Client: The target is NADH dehydrogenase [ubiquinone] 1 alpha subcomplex assembly factor 3 from Cocleimonas.

Target sequence: MKFAEDHNSARYKISAYDNNSVAINGEPYMRSLVLSPMELIADWAPQRYSDLTADHLEAFYRLNAEIIILGTGNTQIFPSADILRRLAEGKIGYEVMDTQAACRTFNILMAEGRNVVAGFFLD

Starting minibinder: MTFEEEFLEAALEYAREEGFDAEEVERERGNVLSAEQFAFFLLYQALKNGDEEDLELGELIAENIKDSDTIYARIVRKLLRKLREQQ

Computed backbone of the complex, before any changes:
């Protein structure tokens, strides 16, 4: 009996993580990325958190985020004024945390059926 | 002092001064930052040091949470009233 049409259509889950990598469906990634349940951007332009600009946040809105998760790397970083202004203007809920917490949060929200879009830094 | 420590110190200080439940404030802080916490911290810094950029940005973010009923949203509304009284 096939039920493929009625299943949760999420294609990506985070299967493991450490200080230097995030494994998505068992495959490790070692640089910054953007992830939603259906899309993976493995070559997100800002490689380090300090490279992040407001323009880079457009990826979250293109993916139709219902909630934005920003994993700032090994420590929680308070975003700059320009980043916070863009997030506030985008009118989509957002949360900022270290990347390990972001990985856990992504999986929880994805499992709840939310279109969570997360950006992960590994530095 | 880390940002997390600075945030919690500010939140508990304000909660005690203004009669908010300190245990609820600490519990709802968690280890994630959302719009309510960003608005609170920016507006509290503006109250303490007069930073105009913090005030402007804190007010912008506070508009996004106007209808929220979390403890931090209630704190932000009270803080906005205090800041307006100084103007």
């Amino acid at each position: 009996m096939k039920f493929a049409e009625d299943h949760n259509s999420a294609r990506y889950k985070i299967s493991a993580y450490d200080n230097n990598s995030v494994a998505i469906n068992g495959e490790p990634y070692m640089r910054s990325l953007v992830l939603s349940p259906m899309e993976l951007i493995a070559d997100w332009a800002p490689q380090r958190y300090s490279d992040l600009t407001a323009d880079h946040l457009e990826a979250f809105y293109r993916l139709n985020a219902e909630i934005i998760i920003l994993g700032t790397g090994n420590t929680q970083i308070f975003p700059s004024a320009d980043i916070l202004r863009r997030l506030a203007e985008g009118k989509i809920g957002y949360e900022v945390m270290d990347t390990q917490a972001a990985c856990r949060t992504f999986n929880i929200l994805m499992a709840e059926g939310r279109n969570v879009v997360a950006g992960f830094f590994l530095d | 002092m880390t940002f997390e420590e600075e945030f919690l110190e500010a939140a508990l200080e304000y909660a005690r001064e203004e009669g908010f439940d300190a245990e609820e404030v600490e519990r709802e802080r968690g280890n994630v930052l959302s719009a309510e916490q960003f608005a609170f911290f920016l507006l509290y810094q503006a109250l303490k040091n007069g930073d105009e950029e913090d005030l402007e940005l804190g007010e912008l973010i506070a508009e996004n949470i106007k209808d929220s009923d979390t403890i931090y949203a209630r704190i932000v509304r009270k803080l906005l009233r205090k800041l307006r009284e100084q103007q």

Consultant: The structures and binding effects here may be plausible, but all are computed rather than measured.

Client: In your opinion, does E4D/L57Y push the binder's affinity up or down?

Consultant: Sharply down, by prediction. Binder L57, in helix 4, rests against target A81, L84 and R85, while E4, in helix 1, only grazes target Q76. The mutant cannot be placed reliably, so its contacts are unknown. Tyrosine may be too bulky for the leucine's site, though the two mutations cannot be separated. The starting design remains the baseline.

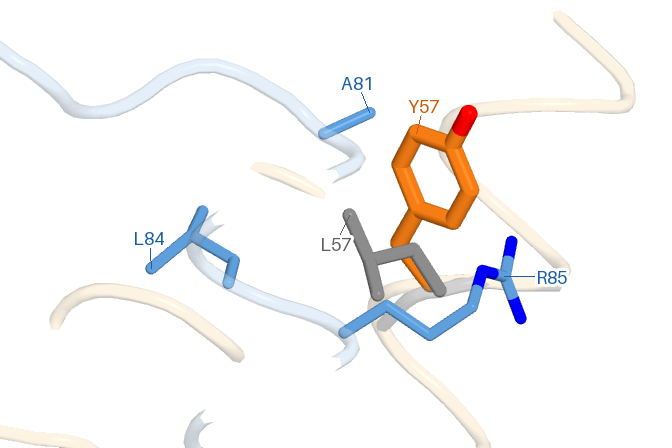
L57Y overlaid on the baseline pose by target A81, L84 and R85, with the old side chain gray, the new one orange and target residues blue. Throughout, dashed lines are the polar contacts of just the one model drawn; the description keeps to bonds found in a majority of the models.

Client: Gain, loss or no change from F41M/L42D?

Consultant: A predicted loss. Binder F41 and L42, in helix 3, both lie against target F78. Neither replacement keeps a steady contact, and binder R29 loses its hydrogen bond to target Q76. The F78 ring probably prefers nonpolar cover, which a short, charged aspartate supplies poorly, but the methionine may share the blame.

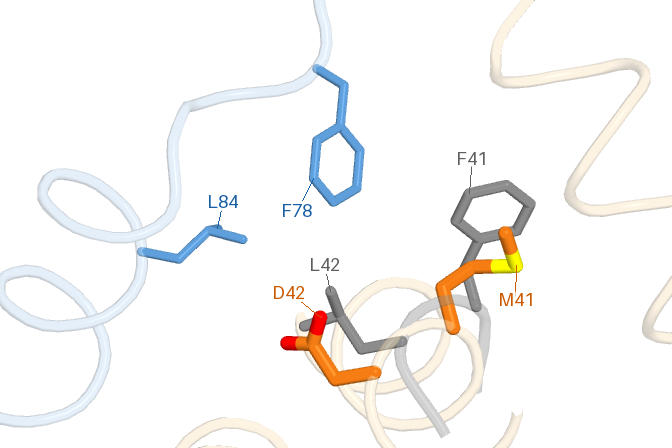
F41M/L42D beside target F78 and L84.

Client: Is L60A/N64L tolerated without loss of affinity?

Consultant: No, predicted affinity falls steeply. Binder L60 and N64, in helix 4, both touch target A88, and the mutant has no dependable binding pose. Alanine shortens the reach of position 60, and leucine removes the polar amide at 64. Either could loosen this edge of the interface.

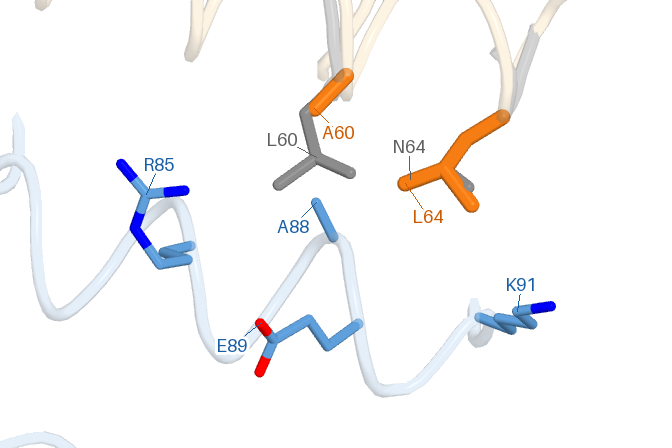
L60A/N64L overlaid on the baseline pose near target R85, A88, E89 and K91.

Client: Would you classify L33Q as enhancing, neutral or detrimental?

Consultant: Neutral, with about the same modelled affinity. Binder loop residue L33 touches target Q76 and makes a backbone-to-backbone hydrogen bond with target V96. Glutamine keeps both and adds packing against V96. Elsewhere, binder N64 gains a hydrogen bond to the target A88 backbone, while R29 loses its bond to Q76. A backbone bond needs no particular side chain, which may explain the tolerance. The baseline stays as it is.

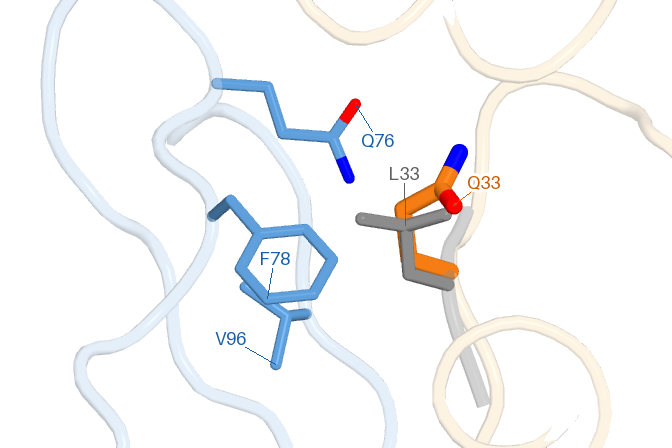
L33Q with target Q76, F78 and V96.

Client: How do you rate E4K/L57K: helps, hurts or neutral?

Consultant: It is expected to hurt badly. No trustworthy pose emerges to compare with the old contacts. Lysine at binder position 57 would bring a positive charge to nonpolar target A81 and L84 and positive R85. That looks more costly than disturbing E4's faint touch on target Q76, but this is an inference.

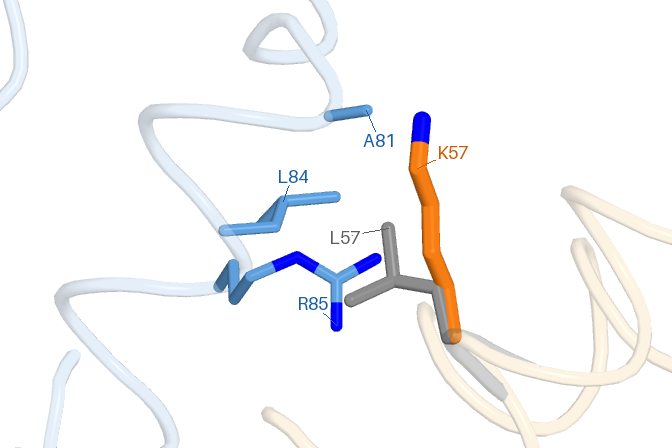
L57K overlaid on the baseline pose by target A81, L84 and R85.

Client: Does E4H/A35I move affinity up or down?

Consultant: Down, in the predictions. Binder H4 now hydrogen-bonds to target Q76. I35, in helix 3, keeps alanine's contact with target Y94 and adds packing and a backbone hydrogen bond to target E95. Other contacts appear too, but the binder loop's hold on Q76 changes: R29 and N31 lose their hydrogen bonds, and L33 trades packing for a backbone bond. These mixed changes do not clearly explain the decline.

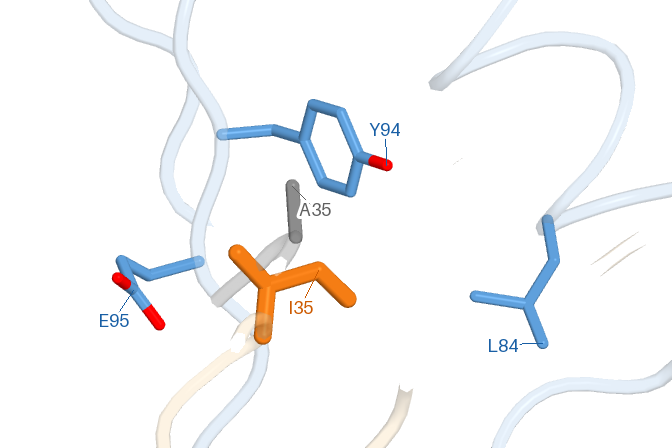
A35I near target L84, Y94 and E95.

Client: Gain, loss or no change from F3E/E4F?

Consultant: A predicted gain, and this design becomes the baseline. Where binder E4 only brushed target Q76, F4 lies across the target loop at Q76, I77 and F78. E3 still touches F78, as F3 did. Binder N64 gains its bond to the A88 backbone, and R29 loses its bond to Q76. Broader coverage of the loop plausibly helps, though neither mutation is tested alone.

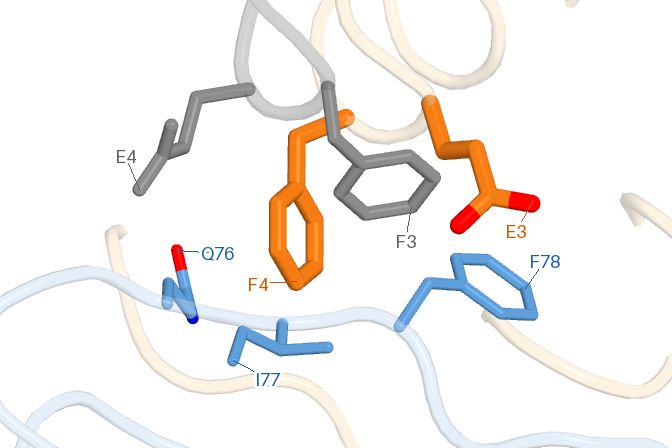
F3E/E4F beside target Q76, I77 and F78.

Client: Can the binder take L33F/F38W without losing affinity?

Consultant: No, the computed loss is large. Binder F38, in helix 3, nestles among target F78, P79, L84, Y94 and V96, while L33 pairs its backbone with V96. The mutant finds no convincing pose. Tryptophan may overfill that hydrophobic pocket, although the new ring at 33 could also interfere.

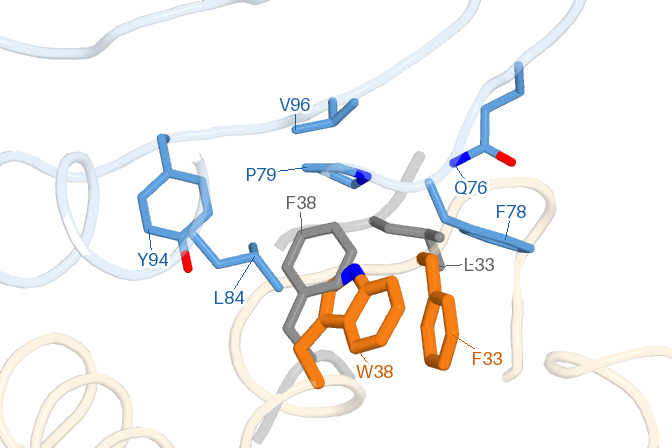
L33F/F38W with target Q76, F78, P79, L84, Y94 and V96.

Client: Is F4T/L33K enhancing, neutral or detrimental?

Consultant: Enhancing, as modelled, so both mutations join E3 in the baseline. Binder T4 exchanges the ring's packing for a hydrogen bond to target Q76. K33 gives up the backbone bond to target V96 and only skims target E95. Its neighbor S34 now touches target Y94 and bonds to E95 through both backbone and side chain, while binder N31 and V32 lose contacts. The benefit may come from this rearranged grip, since the lysine shows no salt bridge.

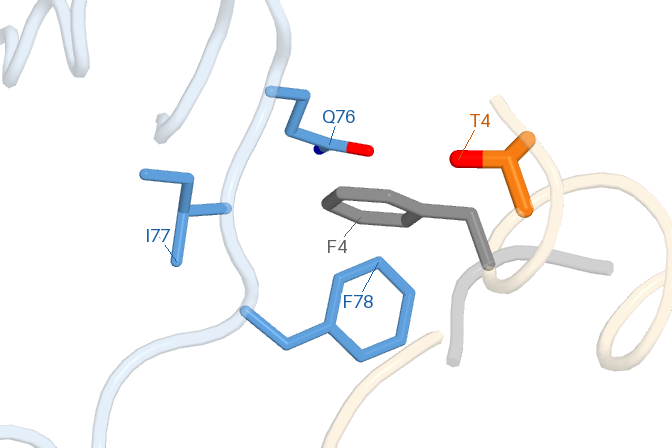
F4T next to target Q76, I77 and F78.

Client: Your rating for E3Y: helps, hurts or neutral?

Consultant: It helps predicted binding and is carried into the baseline. Binder E3 touched only target F78, whereas Y3 spreads over Q76, I77 and F78 and makes a backbone hydrogen bond to Q76. Binder T4 adds its own backbone bond to Q76, and F41 settles against F78. This single mutation earns the credit, probably because a broad aromatic ring seats the start of helix 1 on the target loop.

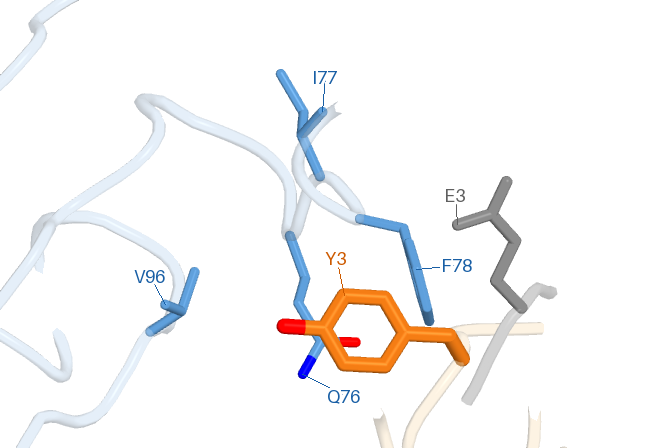
E3Y with target Q76, I77, F78 and V96.

Client: I'd welcome your view on whether F38I sends affinity up or down.

Consultant: Far down, by prediction. Binder I38 still reaches target F78 and L84 but loses P79, Y94 and V96. The backbone bonds from Y3 and T4 to target Q76 also disappear, and new contacts at binder K33, A35 and L42 do not compensate. A shorter, branched side chain apparently cannot span the pocket as the flat ring does.

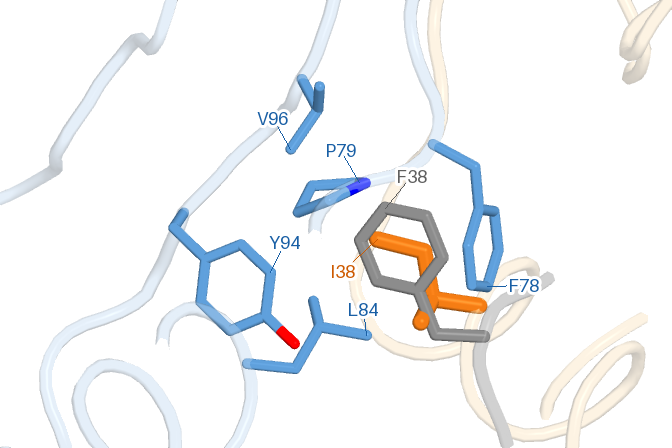
F38I amid target F78, P79, L84, Y94 and V96.

Client: Gain, loss or no change from K33G/L57F?

Consultant: A large computed loss. Binder F57 keeps target A81 and R85 but misses L84, and G33 retains little of lysine's contact with target E95. The salt bridge from binder E56 to R85 breaks, as do both backbone bonds to Q76, although Y3 finds other hydrogen bonds. Glycine may loosen the loop. Still, designs with tyrosine, lysine or phenylalanine at 57 all fare poorly, suggesting that leucine's shape matters, even though each carries a second mutation.

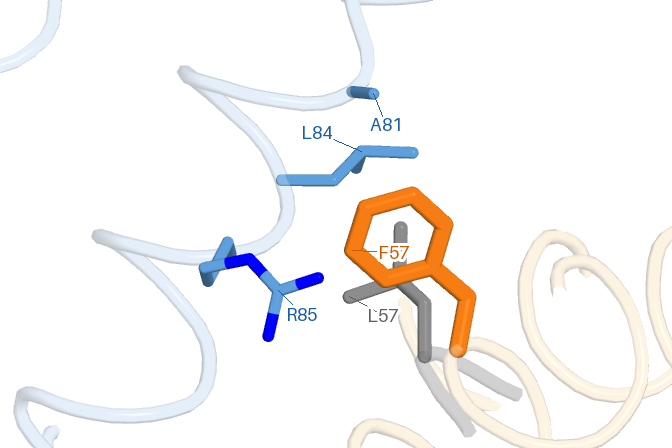
L57F beside target A81, L84 and R85.

Client: Is F38V tolerated with affinity intact?

Consultant: No, expected affinity drops heavily. Like isoleucine, binder V38 contacts only F78 and L84 of the target pocket. The backbone bonds from Y3 and T4 to Q76 again vanish, while K33 and A35 pick up contacts. Hydrophobicity alone seems insufficient here, and underfilling the pocket appears to disturb helix 1 as well.

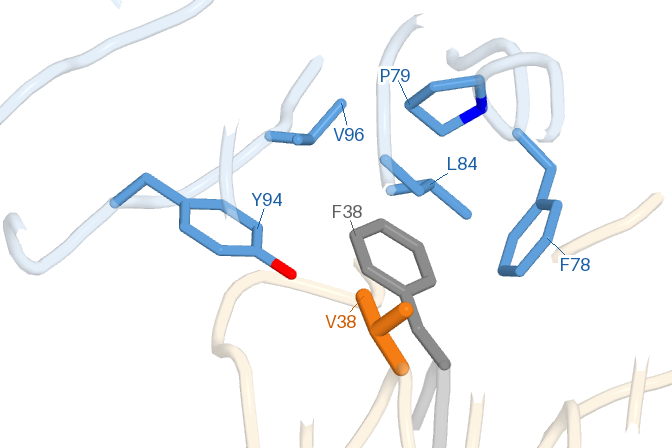
F38V amid target F78, P79, L84, Y94 and V96.

Client: How would you class Y3R: enhancing, neutral or detrimental?

Consultant: Strongly detrimental in the predictions. Binder R3 keeps target F78 but loses tyrosine's hold on Q76 and I77. Backbone bonds from binder T4 to Q76 and from S34 to target E95 go too. Arginine, glutamate and the original phenylalanine each touch only F78, so tyrosine seems especially suited to this loop, although phenylalanine is never paired with T4.

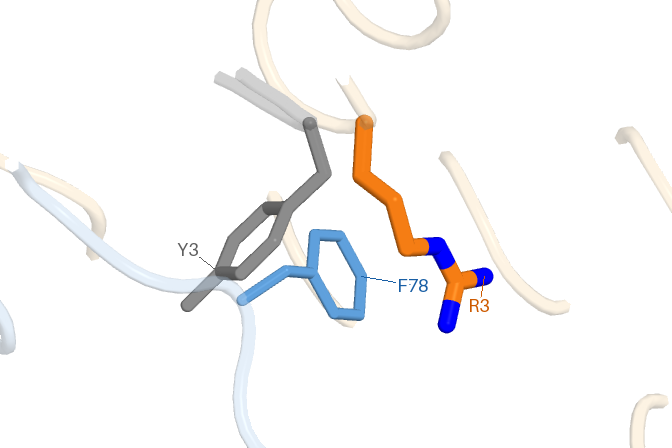
Y3R by target F78, with the old binder overlaid on the new pose.

Client: Does I61A/N64A help, hurt or do neither?

Consultant: It hurts modelled binding greatly. Binder I61 touches target L84, while N64 rests on target A88 and hydrogen-bonds to its backbone. Neither alanine holds a steady contact, and binder L57 also slips off L84. Helix 4 probably needs longer side chains to meet the target helix, though the cost cannot be divided between the two mutations.

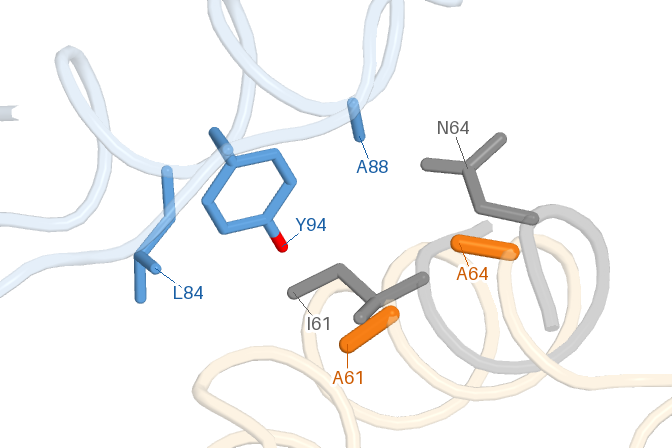
I61A/N64A near target L84, A88 and Y94.

Client: Does V76A push the binder's affinity up or down?

Consultant: Neither direction, the predictions suggest. Binder V76 sits in helix 5, and neither it nor alanine makes a lasting contact with the target, which is presumably why trimming it matters little. The baseline is unchanged.

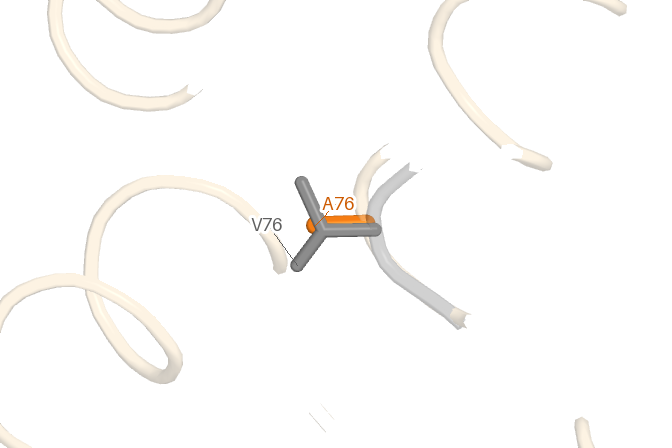
V76A on the binder, with no target residue close enough to draw.

Client: Which design comes out best overall?

Consultant: The one carrying F3Y/E4T/L33K relative to the start. It is predicted to bind far better than the starting design, with a confidently modelled interface.

Final sequence: MTYTEEFLEAALEYAREEGFDAEEVERERGNVKSAEQFAFFLLYQALKNGDEEDLELGELIAENIKDSDTIYARIVRKLLRKLREQQ

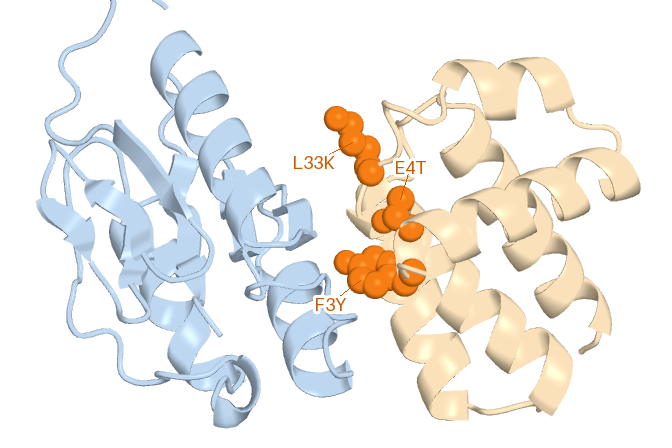
The whole final complex, with the target pale blue, the binder pale orange and the side chains of F3Y/E4T/L33K as orange spheres.

Client: What does this target want from a binder?

Consultant: The predictions favor phenylalanine at binder position 38, filling the pocket formed by target F78, P79, L84, Y94 and V96, with binder F41 adding nonpolar cover on F78. At the target's Q76 to F78 loop, they favor tyrosine at 3 beside a small, hydrogen-bonding threonine at 4. Along the target strand from Y94 to V96, binder S34 supplies hydrogen bonds, and position 33 accepts a long polar side chain such as lysine.

Against the target helix, they favor leucine at 57, aliphatic side chains at 60 and 61, asparagine at 64 to bond with the A88 backbone, and glutamate at 56 to pair with R85.

They argue most directly against smaller branched residues at 38 and arginine at 3. With less certainty, because the mutations come in pairs, they also discourage tryptophan at 38, aromatic residues or lysine at 57, weakening the nonpolar pair at 41 and 42, and trimming helix 4's contact face to alanine.